# Mutating a minibinder against peptide deformylase

The starting design was an 84-residue minibinder modelled on a peptide deformylase from Spirochaetota, an enzyme that removes the formyl group from newly made proteins. Nothing here was made or assayed, so every structure and binding effect is a computed prediction.

Target sequence: MVRKICYYGNPILRKKAAKVEKFDNELKELIDDMIETMYEADGVGLAAPQIGESLQIAIVDPDPSQNGLTRIVLMNPEIETIGIESEVKEEGCLSVPGIYSEVKRNLRLKVKAQDIDGSPLEFEADGFFARIIQHETDHLNGVLFVDKVIPREKSKVEKKLKELFKFHAV

Starting binder: YARPLEIVLRRLEQGEATLIIRDDDTGESVPVRVLSVDAENRRYRVRVEEDPDLEQPILHAKLPSGRTRALAVFEFEKGKTYEF

The binder's N-terminus sat in a pocket, with Tyr1 against target Val44, Glu91, Phe128, Arg131, Ile132 and His135. The backbone of Tyr1 hydrogen-bonded to target Val44, Gly45 and Glu136, and that of Ala2 to target Gly92. The binder's sixth strand ran past target Glu40, Asp42, Pro97 and Gly98, and the following loop reached the target's C-terminal helix.

Each mutant was built from the baseline, the best design up to that point, and compared with it.

## E75V

E75V was predicted to be harmless. Binder Glu75, in the loop after the sixth strand, lay against target Phe167, and valine kept that contact. The carboxylate therefore seemed dispensable here, but with nothing gained the baseline stayed.

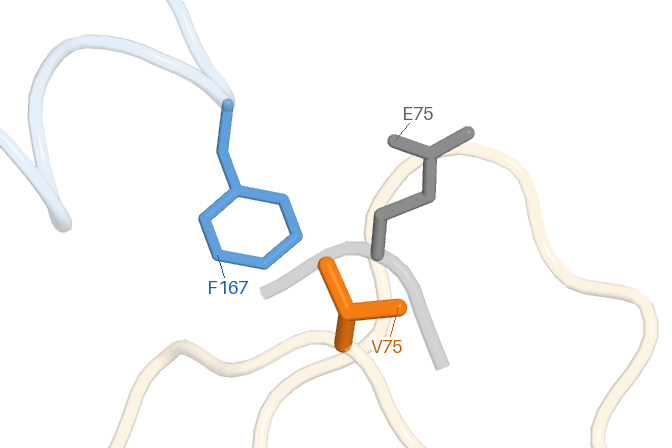
E75V beside target Phe167, with the old side chain gray, the new one orange and target residues blue. Here and below, any dashes link polar atoms that lie close in one sampled model; the text goes by what most predictions agree on, which may be fewer bonds.

## A72E

The prediction for A72E was neutral too, and it was not kept. Binder Ala72, in the sixth strand, only grazed target Pro97, whereas glutamate formed a salt bridge with target Lys160. Nearby, binder Val73 lost target Phe165. Exposed charge pairs compete with water, which may explain why this one brought no net benefit.

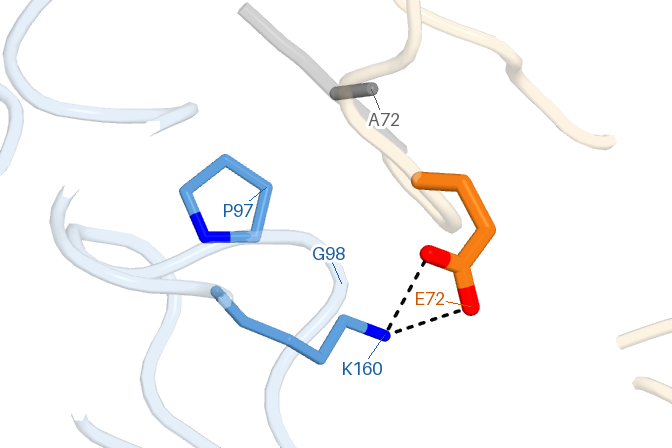
A72E with target Pro97, Gly98 and Lys160.

## E75M

E75M made no appreciable predicted difference and was set aside. Unlike glutamate, methionine had no lasting contact with the target, suggesting that this position's packing against target Phe167 contributed little.

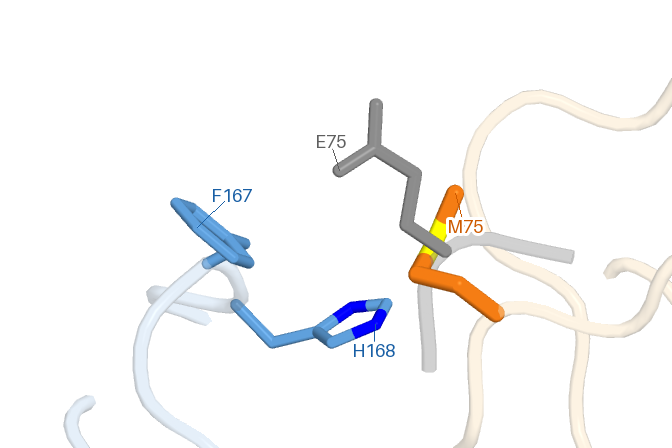
E75M near target Phe167 and His168.

## R42G, Q56E and T68R

Together, R42G, Q56E and T68R were predicted to be very harmful. In the baseline, binder Arg42 formed a salt bridge with target Glu90, Thr68 paired its backbone with target Glu40, and the loop residue Gln56 had no stable contact. The discarded mutant could not be placed reliably on the target. Glycine would remove the salt bridge and might loosen the fourth strand, but no single mutation could be blamed.

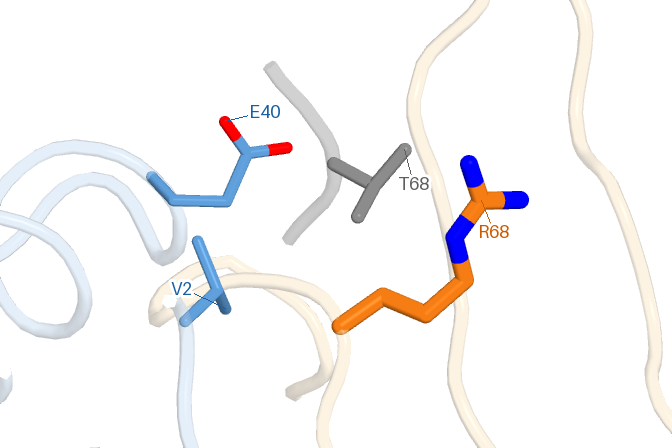
T68R laid onto the earlier design's pose, with target Val2 and Glu40.

## E55R and E75Y

Pairing E55R with E75Y was predicted to be harmless, leaving the baseline in place. Binder loop position 55 made no consistent target contact with either charge. Tyr75 merely brushed target Phe167, so the new aromatic ring did not stack against it.

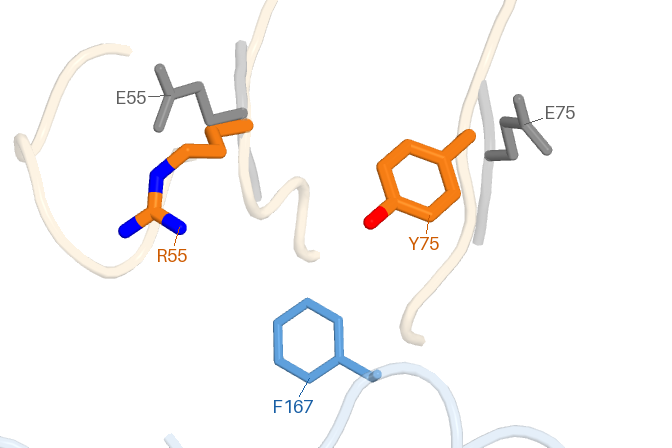
E75Y and E55R, with target Phe167 and the old binder laid onto the new pose.

## T68F

T68F was also neutral in the prediction and was not adopted. Binder Thr68 and its replacement both made a backbone hydrogen bond with target Glu40. Such a bond needs no particular side chain, and the ring added no packing.

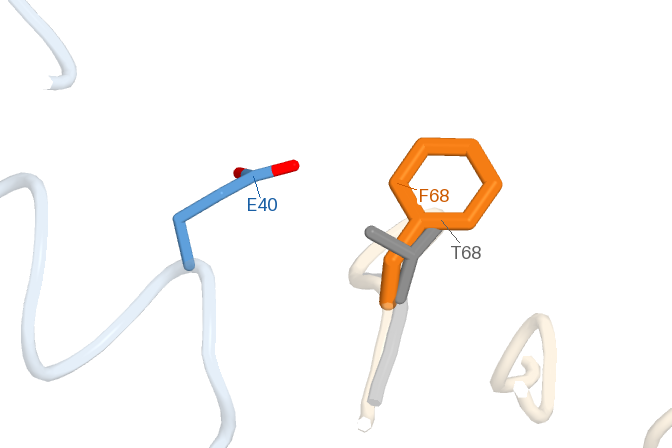
T68F beside target Glu40.

## L71Y

L71Y was predicted to be harmful and was dropped. Tyrosine preserved the backbone hydrogen bond from binder Leu71, in the sixth strand, to target Gly98. Binder Ala2 and Arg3 even gained contacts with target Tyr100, so the contacts did not explain the decline.

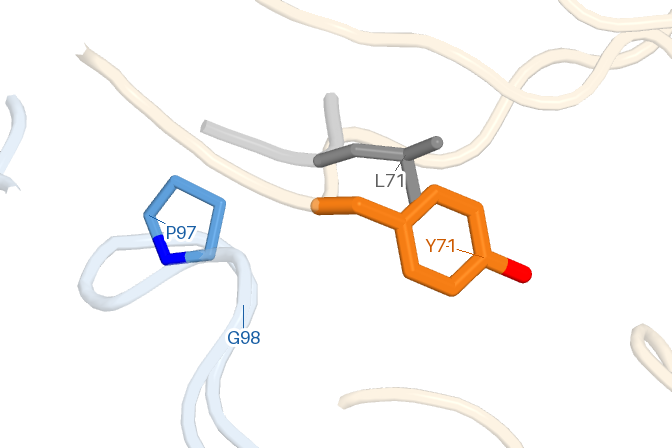
L71Y with target Pro97 and Gly98.

## L63F

Predicted binding was essentially unchanged by L63F, and leucine stayed. Binder Leu63, in the fifth strand, rested against target Asp42, while phenylalanine found no regular partner. A hydrocarbon touching a charged side chain probably offered little to lose.

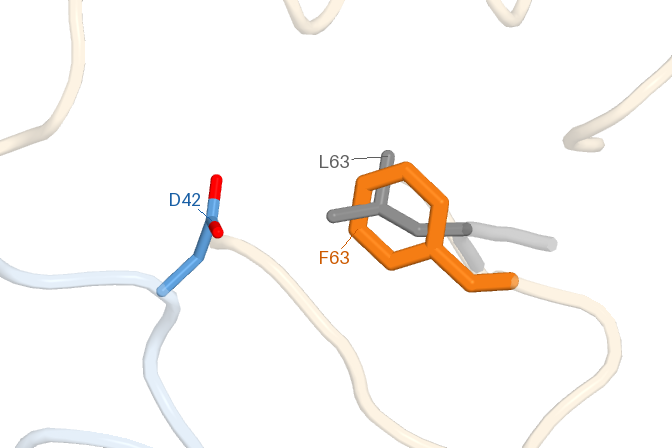
L63F near target Asp42.

## A2V and F74Y

The combination of A2V and F74Y was predicted to be helpful and became the baseline. Like alanine, binder Val2 hydrogen-bonded to the target Gly92 backbone and packed against Gly92, Cys93 and Leu94. Binder Phe74 had skimmed target Glu163, Leu164 and Phe167, and Tyr74 skimmed only Glu163. Binder Tyr1 also gained a hydrogen bond to the target Glu90 backbone.

Valine may have filled its nonpolar niche better, although neither mutation was tried alone.

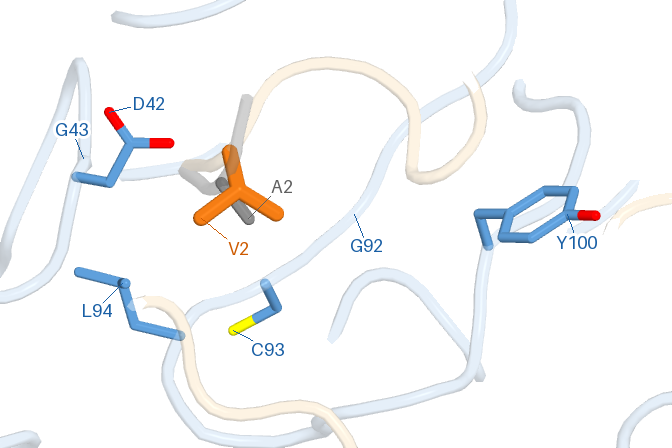
A2V among target Asp42, Gly43, Gly92, Cys93, Leu94 and Tyr100.

## V2K and R22Y

A strongly harmful effect was predicted for V2K with R22Y, and both were rejected. Binder Lys2 kept valine's contacts and reached target Tyr100, while position 22, in the first strand, had no persistent contact before or after. The pose shifted, however: binder Tyr1 lost its bond to target Glu90, and binder Asp25 and Ile58 left target Lys4 and Tyr7. A long, charged side chain beside target Leu94 was a plausible cause, though R22Y could have contributed.

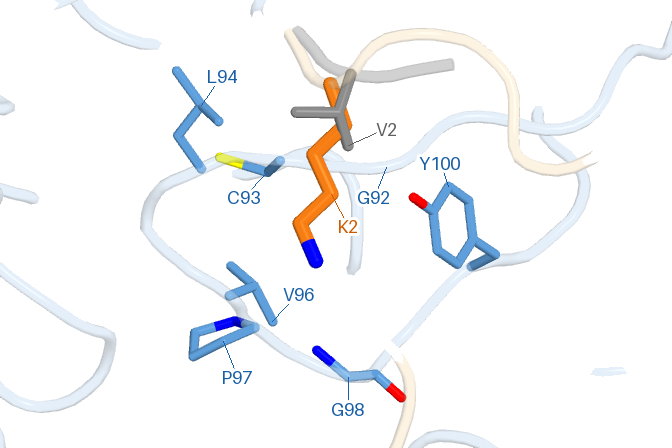
V2K with target Gly92, Cys93, Leu94, Val96, Pro97, Gly98 and Tyr100.

## Y1M

Y1M was predicted to be very harmful on this baseline, so tyrosine stayed. Binder Met1 retained the backbone bonds and most pocket contacts, but lost target Phe128 and the hydrogen bond to Glu90. Elsewhere, binder Val2 left target Cys93, and binder Arg69 lost its salt bridge with target Asp42. The slimmer side chain may have seated less fully in this setting.

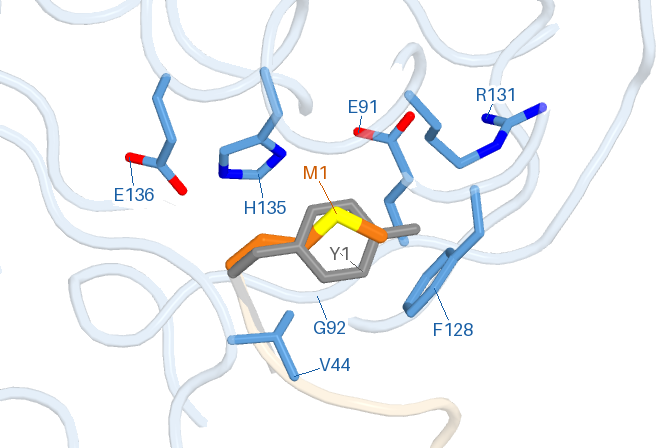
Y1M amid target Val44, Glu91, Gly92, Phe128, Arg131, His135 and Glu136.

## E75T

E75T came out as harmful in the prediction and was not retained. Threonine scarcely reached target Phe167, and binder Arg67 lost a salt bridge that it made with target Asp42 in this baseline. Methionine and tyrosine had given up the Phe167 packing without penalty in the starting design, so that loss alone was an unconvincing explanation.

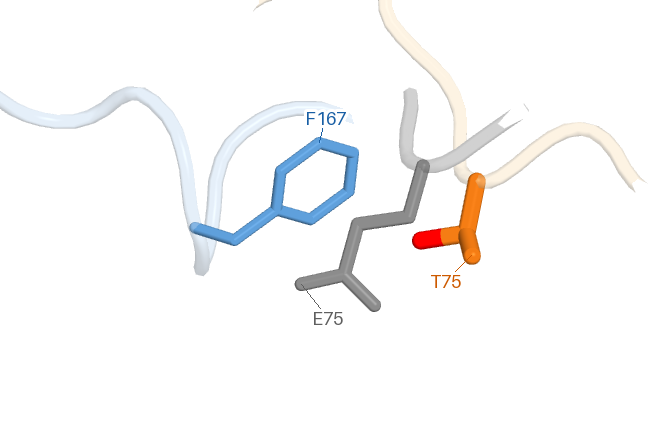
E75T beside target Phe167.

## R3P

R3P was predicted to be helpful and was carried forward. In the baseline, binder Arg3 only grazed target Val44 and Phe128. Proline packed against Val44, and binder Val2 gained target Tyr100, although binder Arg67 lost its salt bridge with target Asp42. The compact nonpolar ring probably suited Val44, and its restricted backbone may have steadied the N-terminus in the pocket.

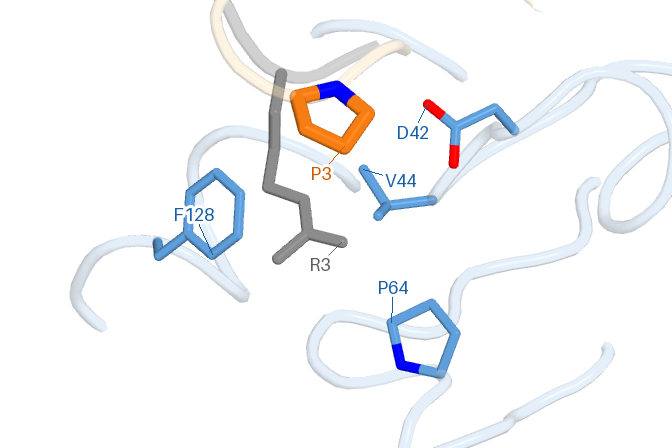
R3P with target Asp42, Val44, Pro64 and Phe128.

## D24W, T68Y and R69Y

The mutant carrying D24W, T68Y and R69Y was predicted to be highly harmful and was discarded. Binder loop position 24 traded a hydrogen bond to target Tyr7 for packing. Binder Tyr68 lost threonine's hydrogen bonds to target Glu40, while Tyr69 gave up arginine's salt bridge with target Asp42 and hydrogen bond to Tyr100, merely resting on the latter.

Binder Leu71 also lost its backbone bond to target Gly98. The aromatic rings together seemed a poor substitute for these polar links, though their separate effects were unknown.

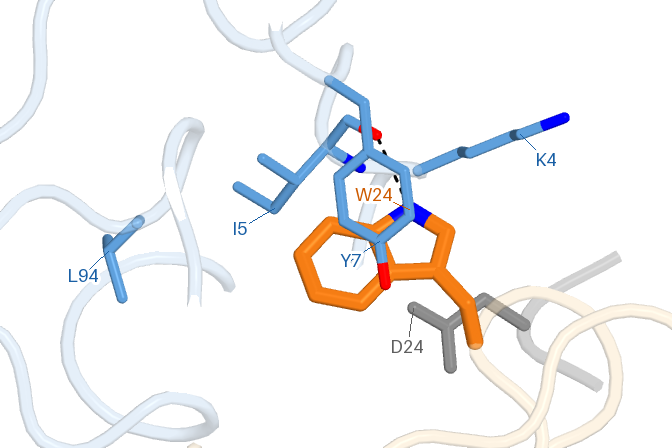
D24W with target Lys4, Ile5, Tyr7 and Leu94.

## Y1M, I7E and T68M

Y1M, I7E and T68M were jointly predicted to be helpful, giving a new baseline. Binder Met1 lacked tyrosine's bond to target Glu90 but this time kept Phe128, and the backbone of binder Leu5 now bonded to Glu90. Position 7, in the binder's helix, had no sustained contact as either residue. Binder Met68 held the backbone bond to target Glu40 while losing threonine's additional hydrogen bond.

Methionine's fit at position 1 thus appeared to depend on context, perhaps on Pro3 or the accompanying mutations.

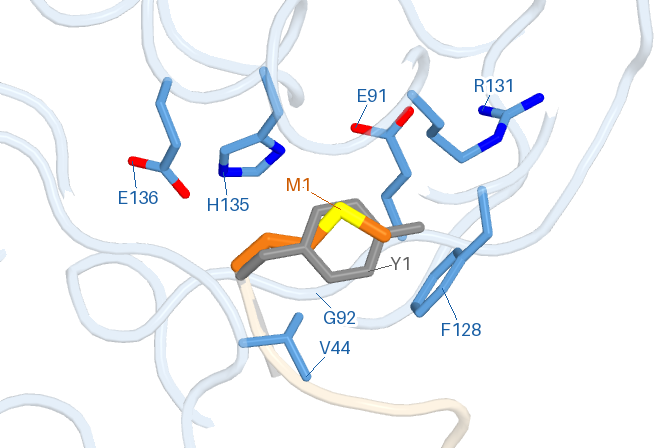
Y1M amid target Val44, Glu91, Gly92, Phe128, Arg131, His135 and Glu136.

## A61L and E75R

Combining A61L with E75R was predicted to be harmful, and neither was kept. Binder position 61, in the fifth strand, had no regular target contact either way. In this baseline, binder Glu75 formed a salt bridge with target Lys166, which arginine lost while still touching Phe167. Binder Met1 also lost target Phe128, and binder Arg22 its salt bridge with target Glu40. Charge reversal beside a lysine may have hurt, but was not separated from A61L.

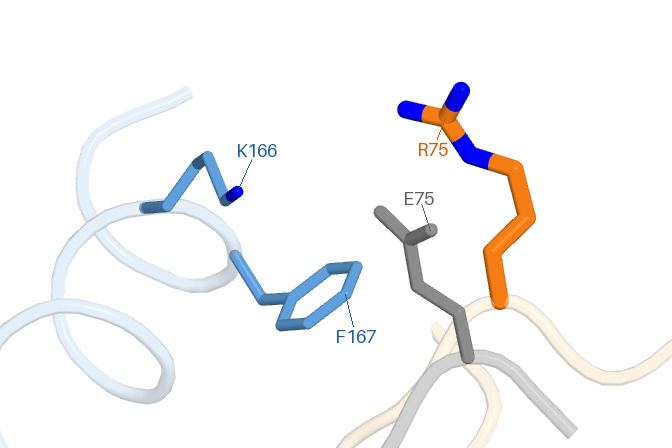
E75R with target Lys166 and Phe167.

## M68T

Restoring threonine with M68T was predicted to be harmful, so methionine remained. Both residues made the backbone bond to target Glu40, but binder Val73 lost target Phe167 in the mutant. This isolated a benefit of Met68 in this background, which its own contacts did not explain.

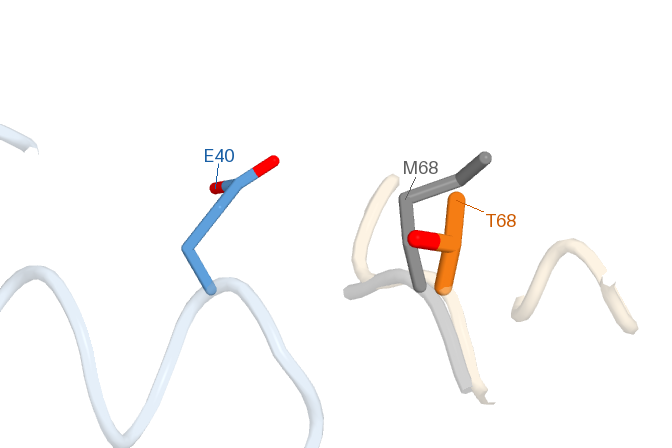
M68T beside target Glu40.

## The best design

The best design carried Y1M, A2V, R3P, I7E, T68M and F74Y. It was predicted to bind far better than the starting design, with a confidently modelled interface.

Final binder: MVPPLEEVLRRLEQGEATLIIRDDDTGESVPVRVLSVDAENRRYRVRVEEDPDLEQPILHAKLPSGRMRALAVYEFEKGKTYEF

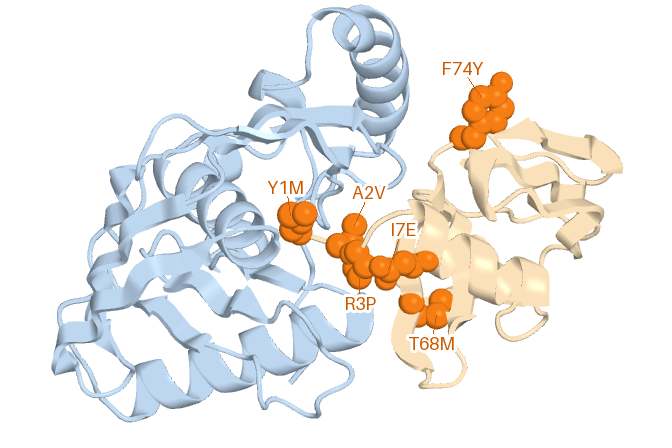
The final complex, with the target pale blue, the binder pale orange and side chains that differ from the start as orange spheres.

## What this target wants from a binder

The predictions favored an N-terminus held by backbone hydrogen bonds to target Val44, Gly45, Gly92 and Glu136. Binder position 1 suited a large hydrophobic side chain reaching target Phe128, either tyrosine or, in a suitable background, methionine. The best designs followed it with a small nonpolar residue beside target Leu94 and proline against target Val44.

Outside the pocket, the favored design paired the backbone of binder Met68 with target Glu40, and set binder Arg22, Arg42 and Arg69 against target Glu40, Glu90 and Asp42, respectively. Binder Asp24 hydrogen-bonded to target Tyr7, and nonpolar Ile58, Ala70 and Val73 covered target Pro97. Position 75 tolerated several side chains early on, but glutamate, facing target Lys166, was never bettered.

The predictions argued against tyrosine at binder position 71 and threonine at 75. With less certainty, because the mutations came in groups, they also disfavored lysine at 2, glycine at 42, arginine at 75, and aromatic rings in place of the polar contacts at 24 and 69.